Q: The target is the S-layer protein C-terminal domain-containing protein from Lactobacillus equicursoris.

Target sequence: MNLSRKIFSQKIKPRQLAKLACGLGLLAGIGACGAKAASADDETYYKTAMVNSYVYDQTGNRLKVKKITAGKAVLCHSNLIYVNDKPYIMIGNNKYVAYMNVVGLDVQLKHNSYIYNSKGIRRKYLGSLVKNGSVTLYGGARRLKYGGKSKYWSIGVGLYIKAANIKIPKTTVAADPTTQNQTTSSQPL

Starting minibinder sequence: SLLEIAEKYFEKMQTATPSEKAQYAIELAMIIEENGYKGEFNVAVLLNKEKFLEVLEQLRKESQ

Folding the sequences together gives this model.
Amino acid sequence: MNLSRKIFSQKIKPRQLAKLACGLGLLAGIGACGAKAASADDETYYKTAMVNSYVYDQTGNRLKVKKITAGKAVLCHSNLIYVNDKPYIMIGNNKYVAYMNVVGLDVQLKHNSYIYNSKGIRRKYLGSLVKNGSVTLYGGARRLKYGGKSKYWSIGVGLYIKAANIKIPKTTVAADPTTQNQTTSSQPL
Amino acid sequence: SLLEIAEKYFEKMQTATPSEKAQYAIELAMIIEENGYKGEFNVAVLLNKEKFLEVLEQLRKESQ
């Protein structure tokens, strides 16, 4: 096949992520887009699975399919479901992955931060991140094999930072994309 | 070449959010490491072409 046709390529910007996951036609920013996007708009875009990701059906049951390996491209639709108050994004007919594994959550760092691999060993030749810098978190806070009692968040494929260095925004936007006027997220997201 | 790759990252950074810039800088750091360079640096230098070239020259001397 010719160059695989990435239909929504450059027209869909990552910073419109939450809005696009809720509704593509709402690139105009905003806050209202969440309600519309939850309404079965069949817009698609590619994301990378930043952590190994199970695939679920629309009732939250794990499907007997091969999990998506970190680093693999995932075709995301704008459709979301919530299972136990956690968002999952559609990747195919009756196939969903955790929203946090592909879209993630933008945060700021409250400390300078080392970068670790998936086993909790520092990747010192990747340098370090600075206090007040921004990163996207993926997955969830978890312990790593050699990380002791510390918890870590993924910031990319095989890349982790300590959870203690992160200030998680207190917001319901990621949990309920229809609740847009509550956040001062009238800030561009 | 490594510089050509870095220029593509700097282009993507022109329209990137702060979190996206951090992601691109980390990706570029991984590419530098894959090319055999070693040394610690602040990832933020990879957001500035002038500082990037300085770091790359330093790492080149240290790599071999």

A: Every structure and outcome discussed here is a computed prediction, plausible but untested by experiment.

Q: Do the edits P18N and N42Y together disrupt the binder's association with the target?

A: Yes, association is predicted to be disrupted. Binder P18, in helix 2, grazes target S134, and binder N42, in a loop, grazes target S128 and V130. The mutant has no reliable placement, perhaps from losing proline's rigidity or adding tyrosine's bulk. The starting design remains the template, the best so far, on which edits are made.

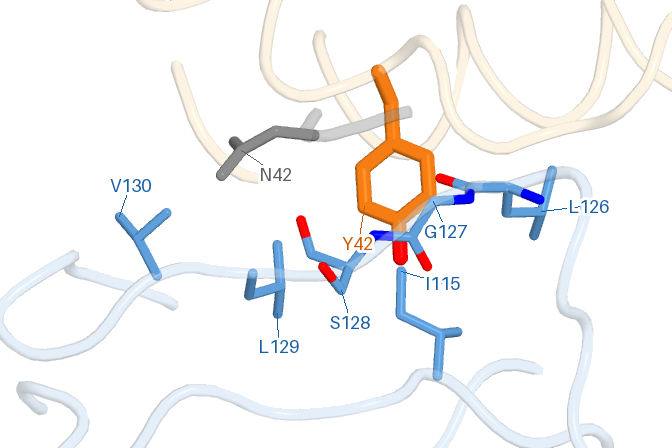
N42Y near target I115 and L126 to V130, with the old side chain gray, the new one orange and target residues blue. In every panel, a dashed line is a polar contact in that particular model; some don't hold up in repeat predictions, and the text doesn't count them.

Q: Is the A22S and I26W mutant a weaker or stronger partner for the target?

A: Weaker, by prediction. In binder helix 2, A22 brushes target S134 and V135, while I26 rests against target L129. No dependable binding mode emerges afterward. Tryptophan may be too large for that hydrophobic contact, or serine too polar beside the valine.

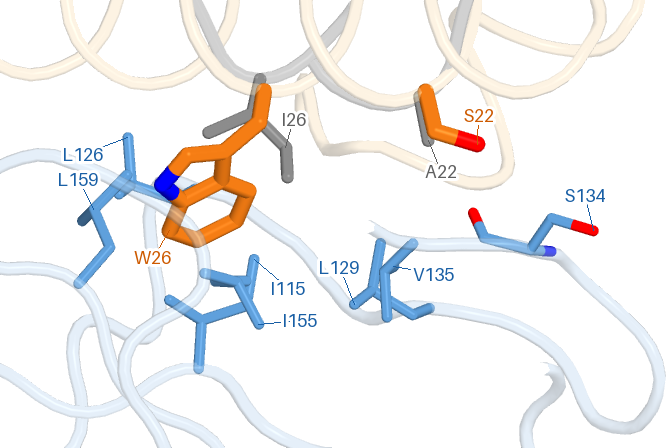
I26W and A22S with target residues including L129, S134 and V135.

Q: Is the E33W and K38W mutant a better binder than the template?

A: No, it is modelled as a poorer one. Binder E33 forms a salt bridge with target R123 and lies against Y125 and L126, and binder K38 also meets that tyrosine. With two tryptophans, the binder's position becomes uncertain. Losing the charge pair is a plausible cause, though added bulk could also matter.

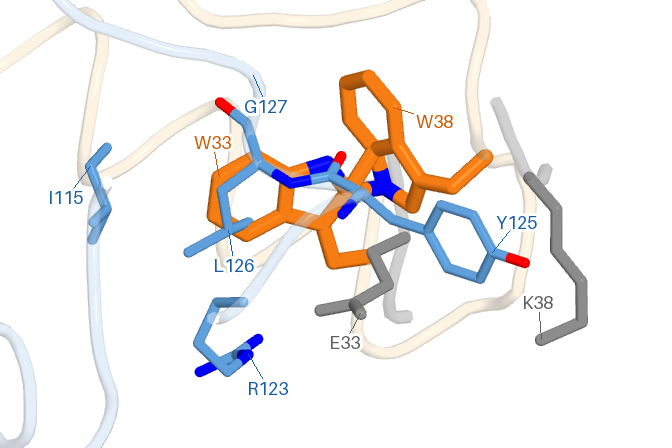
E33W and K38W with target residues including R123, Y125 and L126.

Q: Is K12L with F41V deleterious to binding?

A: No, it is predicted to be highly advantageous, and this mutant becomes the template. The binder sits differently on the target. Its F41 had a backbone hydrogen bond with target S128, whereas V41 only skims target Y125. Binder position 12, in helix 1, has no steady contact before or after. These contacts neither explain the gain nor single out an edit.

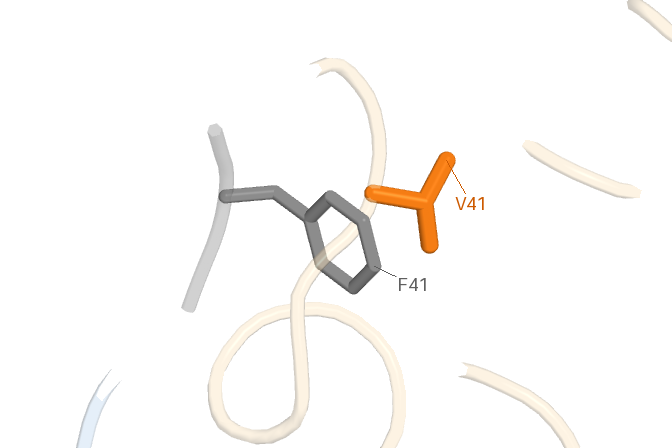
F41V, with no target residue near enough to draw.

Q: Is the I32F mutant likely to gain or lose affinity?

A: It is expected to gain, and the edit is carried forward. Neither side chain at this helix 2 position holds a target contact. The binder shifts, bringing its V43 against target I115 and S128, so the benefit may be indirect, but its source is unclear.

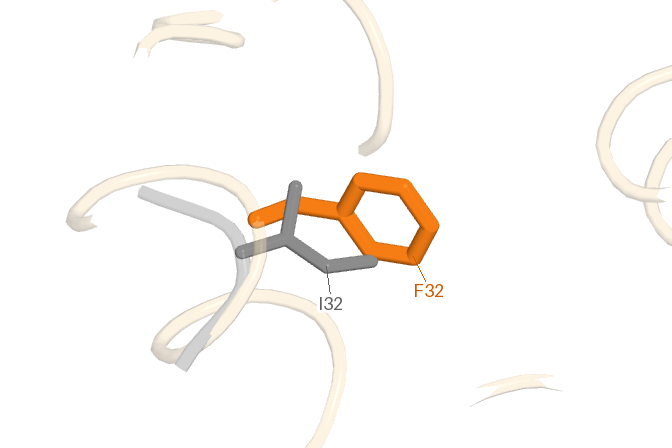
I32F, with no target residue in drawing range.

Q: Do P18F and A29L disrupt association?

A: Yes, severely, according to the prediction. Binder P18 and A29 lightly touch target S134 and L126, respectively, and the mutant finds no convincing fit. Larger side chains may crowd this face of helix 2, though either edit could be responsible.

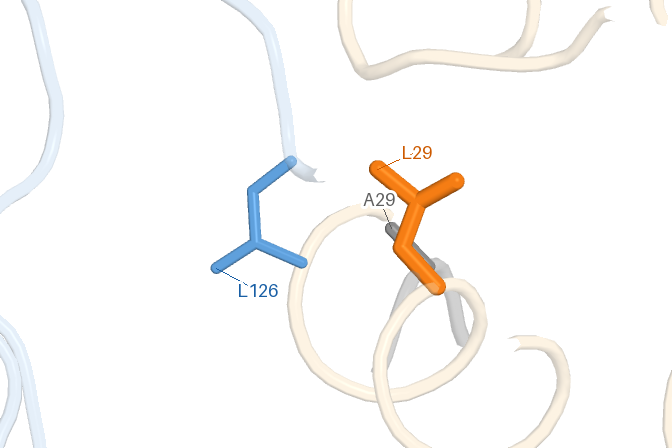
A29L beside target L126.

Q: Does G39P make a weaker or stronger partner?

A: Apparently neither, as modelled, so the template stays. The binder's loop glycine grazes target Y125, and proline's ring packs more fully against it. Meanwhile binder V43 loses its contacts with target I115 and S128, with no net effect.

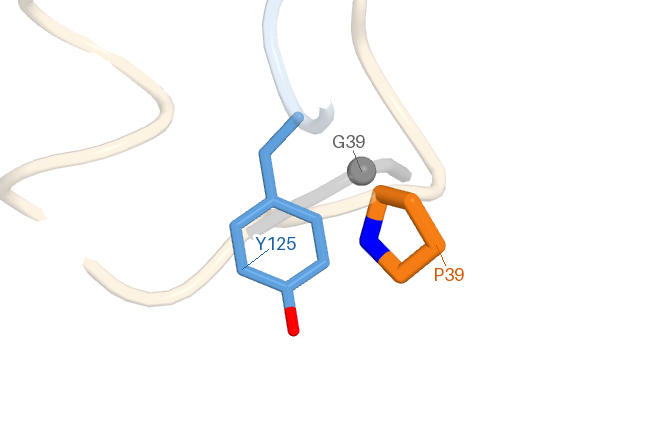
G39P beside target Y125.

Q: Does the S19G and G39I mutant bind better than the template?

A: No, its predicted binding is far poorer. Binder S19 sits against target strand residues D106 and V135, which glycine only skims. Binder I39 packs against target Y125 and binder A22 gains target V135, but binder I26 leaves target L129. Helix 2 may be less well seated, though neither edit is isolated.

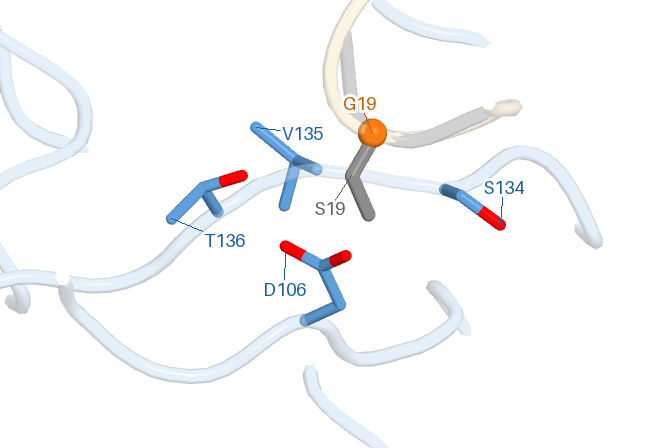
S19G with target D106, S134, V135 and T136.

Q: Is P18T deleterious to binding?

A: Yes, it is computed to be deleterious. Threonine meets target S134 more fully than proline does, and binder S19 now reaches that serine too, so the contacts do not explain the loss. Proline's rigid backbone may help shape this end of helix 2, which would also fit the P18N and P18F mutants.

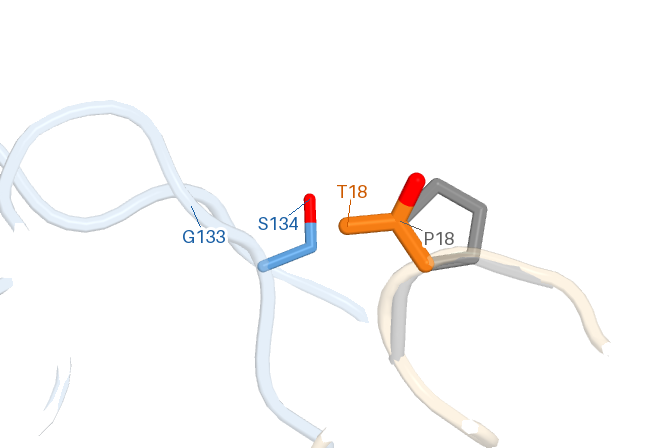
P18T with target G133 and S134.

Q: Assess whether Y24A with V41F is likely to gain or lose affinity.

A: A gain is predicted, making this the new template, with the original phenylalanine back at 41. Neither binder position has a steady target contact before or after. As the binder shifts, its E33 gains packing against target Y125, while its V43 leaves target I115 and S128. The effect seems indirect and belongs to the pair.

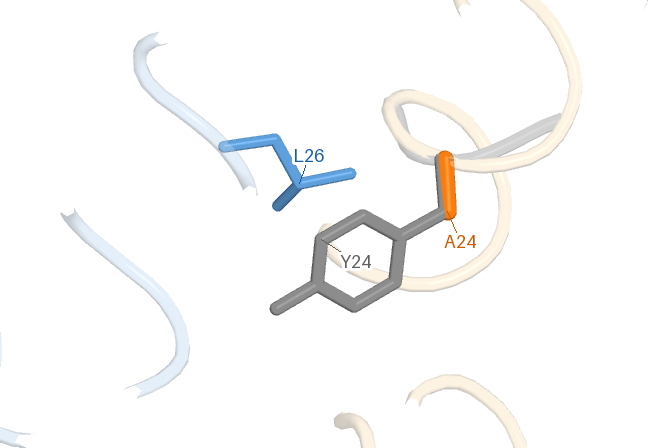
Y24A near target L26.

Q: Does V43R disrupt association?

A: Yes, the predicted disruption is large. Binder V43, in helix 3, makes a backbone hydrogen bond with target L126 and nestles against target L129. With arginine, no reliable complex emerges. A long, charged side chain probably suits this close hydrophobic site poorly.

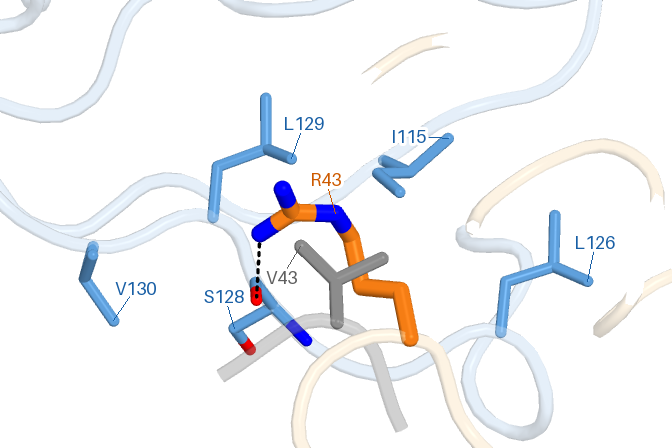
V43R with target I115, L126, S128, L129 and V130.

Q: Is the E27I mutant a weaker or stronger partner?

A: Much weaker, the prediction suggests. Binder E27 lies against G23 and L24 in a target helix, while isoleucine meets target L27 instead. Binder I5 gains target L17 and L24, and binder S19 trades packing against target V135 for a hydrogen bond to D106. The added hydrophobic surface may draw the binder into a less favorable position.

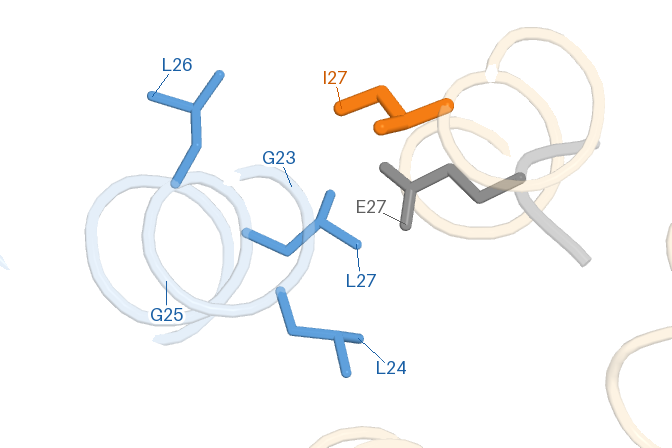
E27I with target G23 through L27.

Q: Is the E20Q mutant a better binder than the template?

A: No, they are on par in the prediction, and the edit is not kept. Binder E20 contacts target L26, whereas glutamine contacts target I30, and binder L2 picks up target I12. The side chains are similar in size, so the negative charge seems dispensable here.

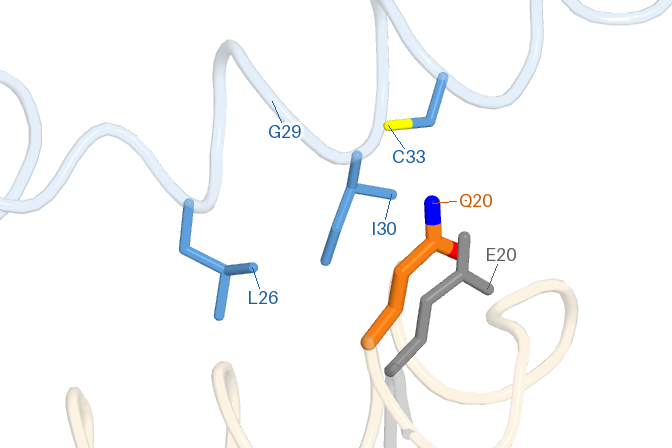
E20Q with target L26, G29, I30 and C33.

Q: Is E27D with M30I deleterious?

A: No, it is modelled as neutral, and the template stands. The shorter aspartate loses target G23 and L24, while isoleucine preserves methionine's hydrophobic contacts with target L126 and L159. Taken with E27I, this suggests that polarity or charge matters more than packing at binder position 27, unless the two edits offset each other.

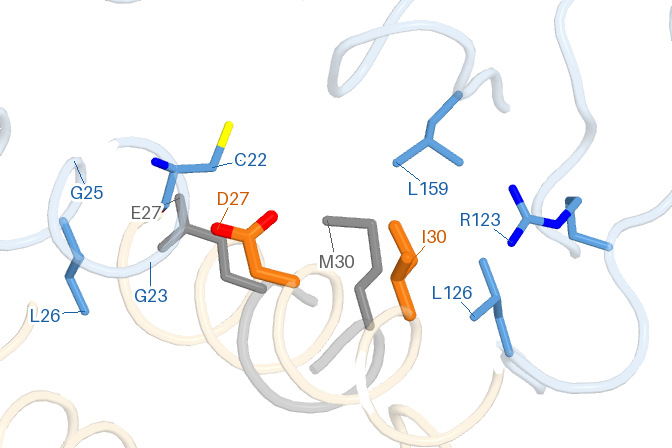
M30I and E27D with target residues including G23, L126 and L159.

Q: Is K38R likely to gain or lose affinity?

A: Probably neither; predicted affinity holds, and lysine stays. Both long, positive side chains lie against target Y125. Arginine adds a hydrogen bond to it, but such bonds compete with water and may add little.

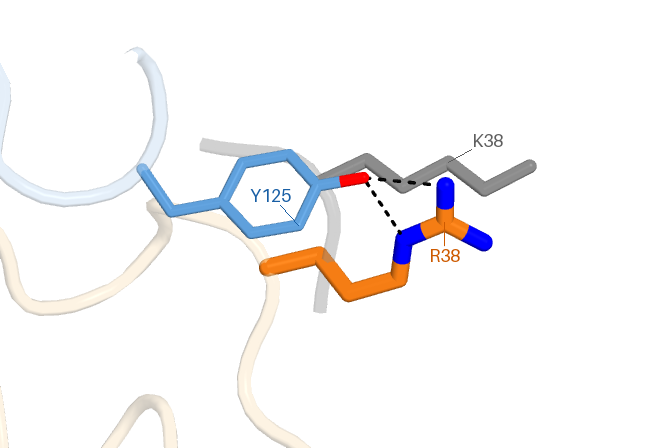
K38R beside target Y125.

Q: Do G39F and A44L disrupt association?

A: Yes, modelled association is greatly disrupted. Binder position 39 still only grazes target Y125, and position 44 target S128 and V130. The binder shifts, and its L12, E34 and Y37 gain target L26, L20 and I7, respectively. The larger side chains add no packing of their own, but the contacts leave the loss unexplained.

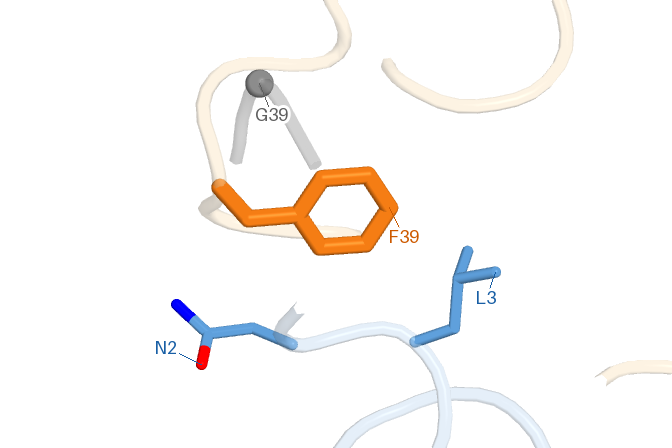
G39F with target N2 and L3.

Q: Does S1R make a weaker or stronger partner?

A: Neither, by prediction, so the template is unchanged. The binder's first residue has no lasting target contact as serine or arginine. Binder S19 gains a hydrogen bond to target D106 without evident benefit.

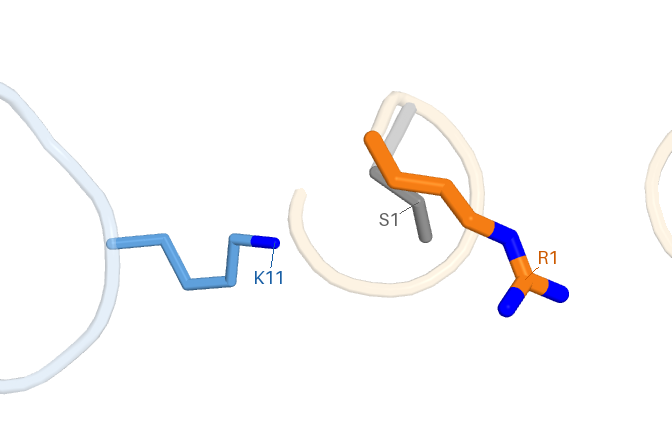
S1R near target K11.

Q: Is the E33G mutant a better binder than the template?

A: No, it is predicted to be far poorer. Glycine loses the salt bridge to target R123 and most of the contact with Y125. New packing of binder I26 against target L159 and binder V43 against target L126 does not compensate. As with the E33W mutant, the lost charge pair is a likely cause, and glycine may also loosen helix 2.

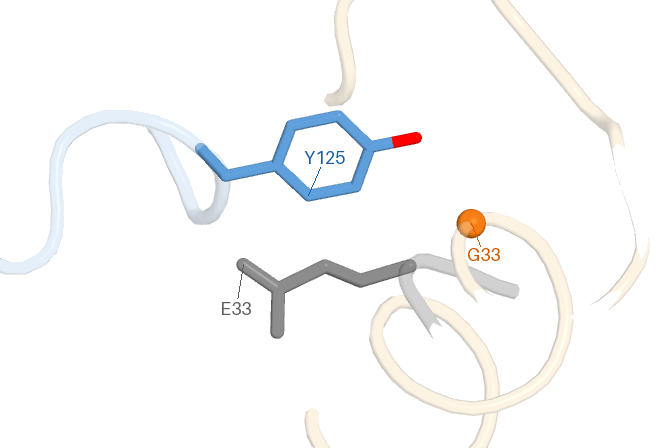
E33G beside target Y125.

Q: Which design is best overall?

A: The last template, which carries K12L, Y24A and I32F and is predicted to bind far better than the start, with a confidently modelled interface.

Final sequence: SLLEIAEKYFELMQTATPSEKAQAAIELAMIFEENGYKGEFNVAVLLNKEKFLEVLEQLRKESQ

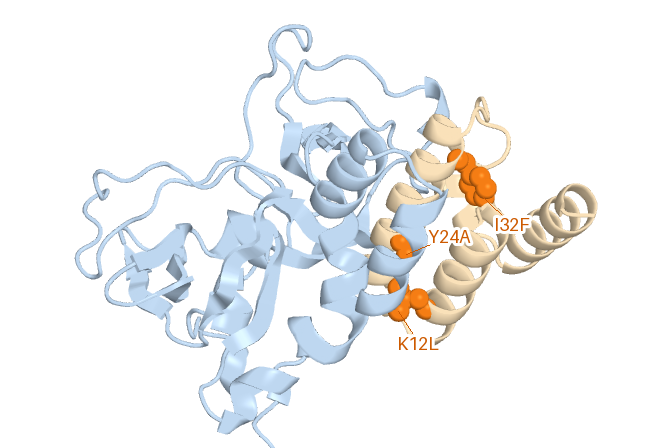
The final complex, with the target pale blue, the binder pale orange and side chains that differ from the start as orange spheres.

Q: What does this target want from a binder?

A: The predictions favor medium-sized hydrophobic side chains at the center: binder I26 against target I115 and L129, methionine or perhaps isoleucine at 30 against target L126 and L159, and a compact V43 against target L129, its backbone bonded to target L126. Beside them, they favor glutamate at binder 33 for target R123, and lysine or arginine at 38 for target Y125.

Toward the target's strands, they favor binder P18 and small residues at 19 and 22 against target V135. Along the target's helices, binder I5 and L12 give hydrophobic contact with target F8 and L27, while binder position 20 accepts glutamate or glutamine and position 27 seems best kept acidic.

They disfavor replacing binder P18 or E33, arginine at 43 and isoleucine at 27. Added bulk at binder 26, 29, 39, 42 or 44 also looks risky, although that evidence comes from paired edits and proline is tolerated at 39. Extra contacts alone do not ensure better predicted binding.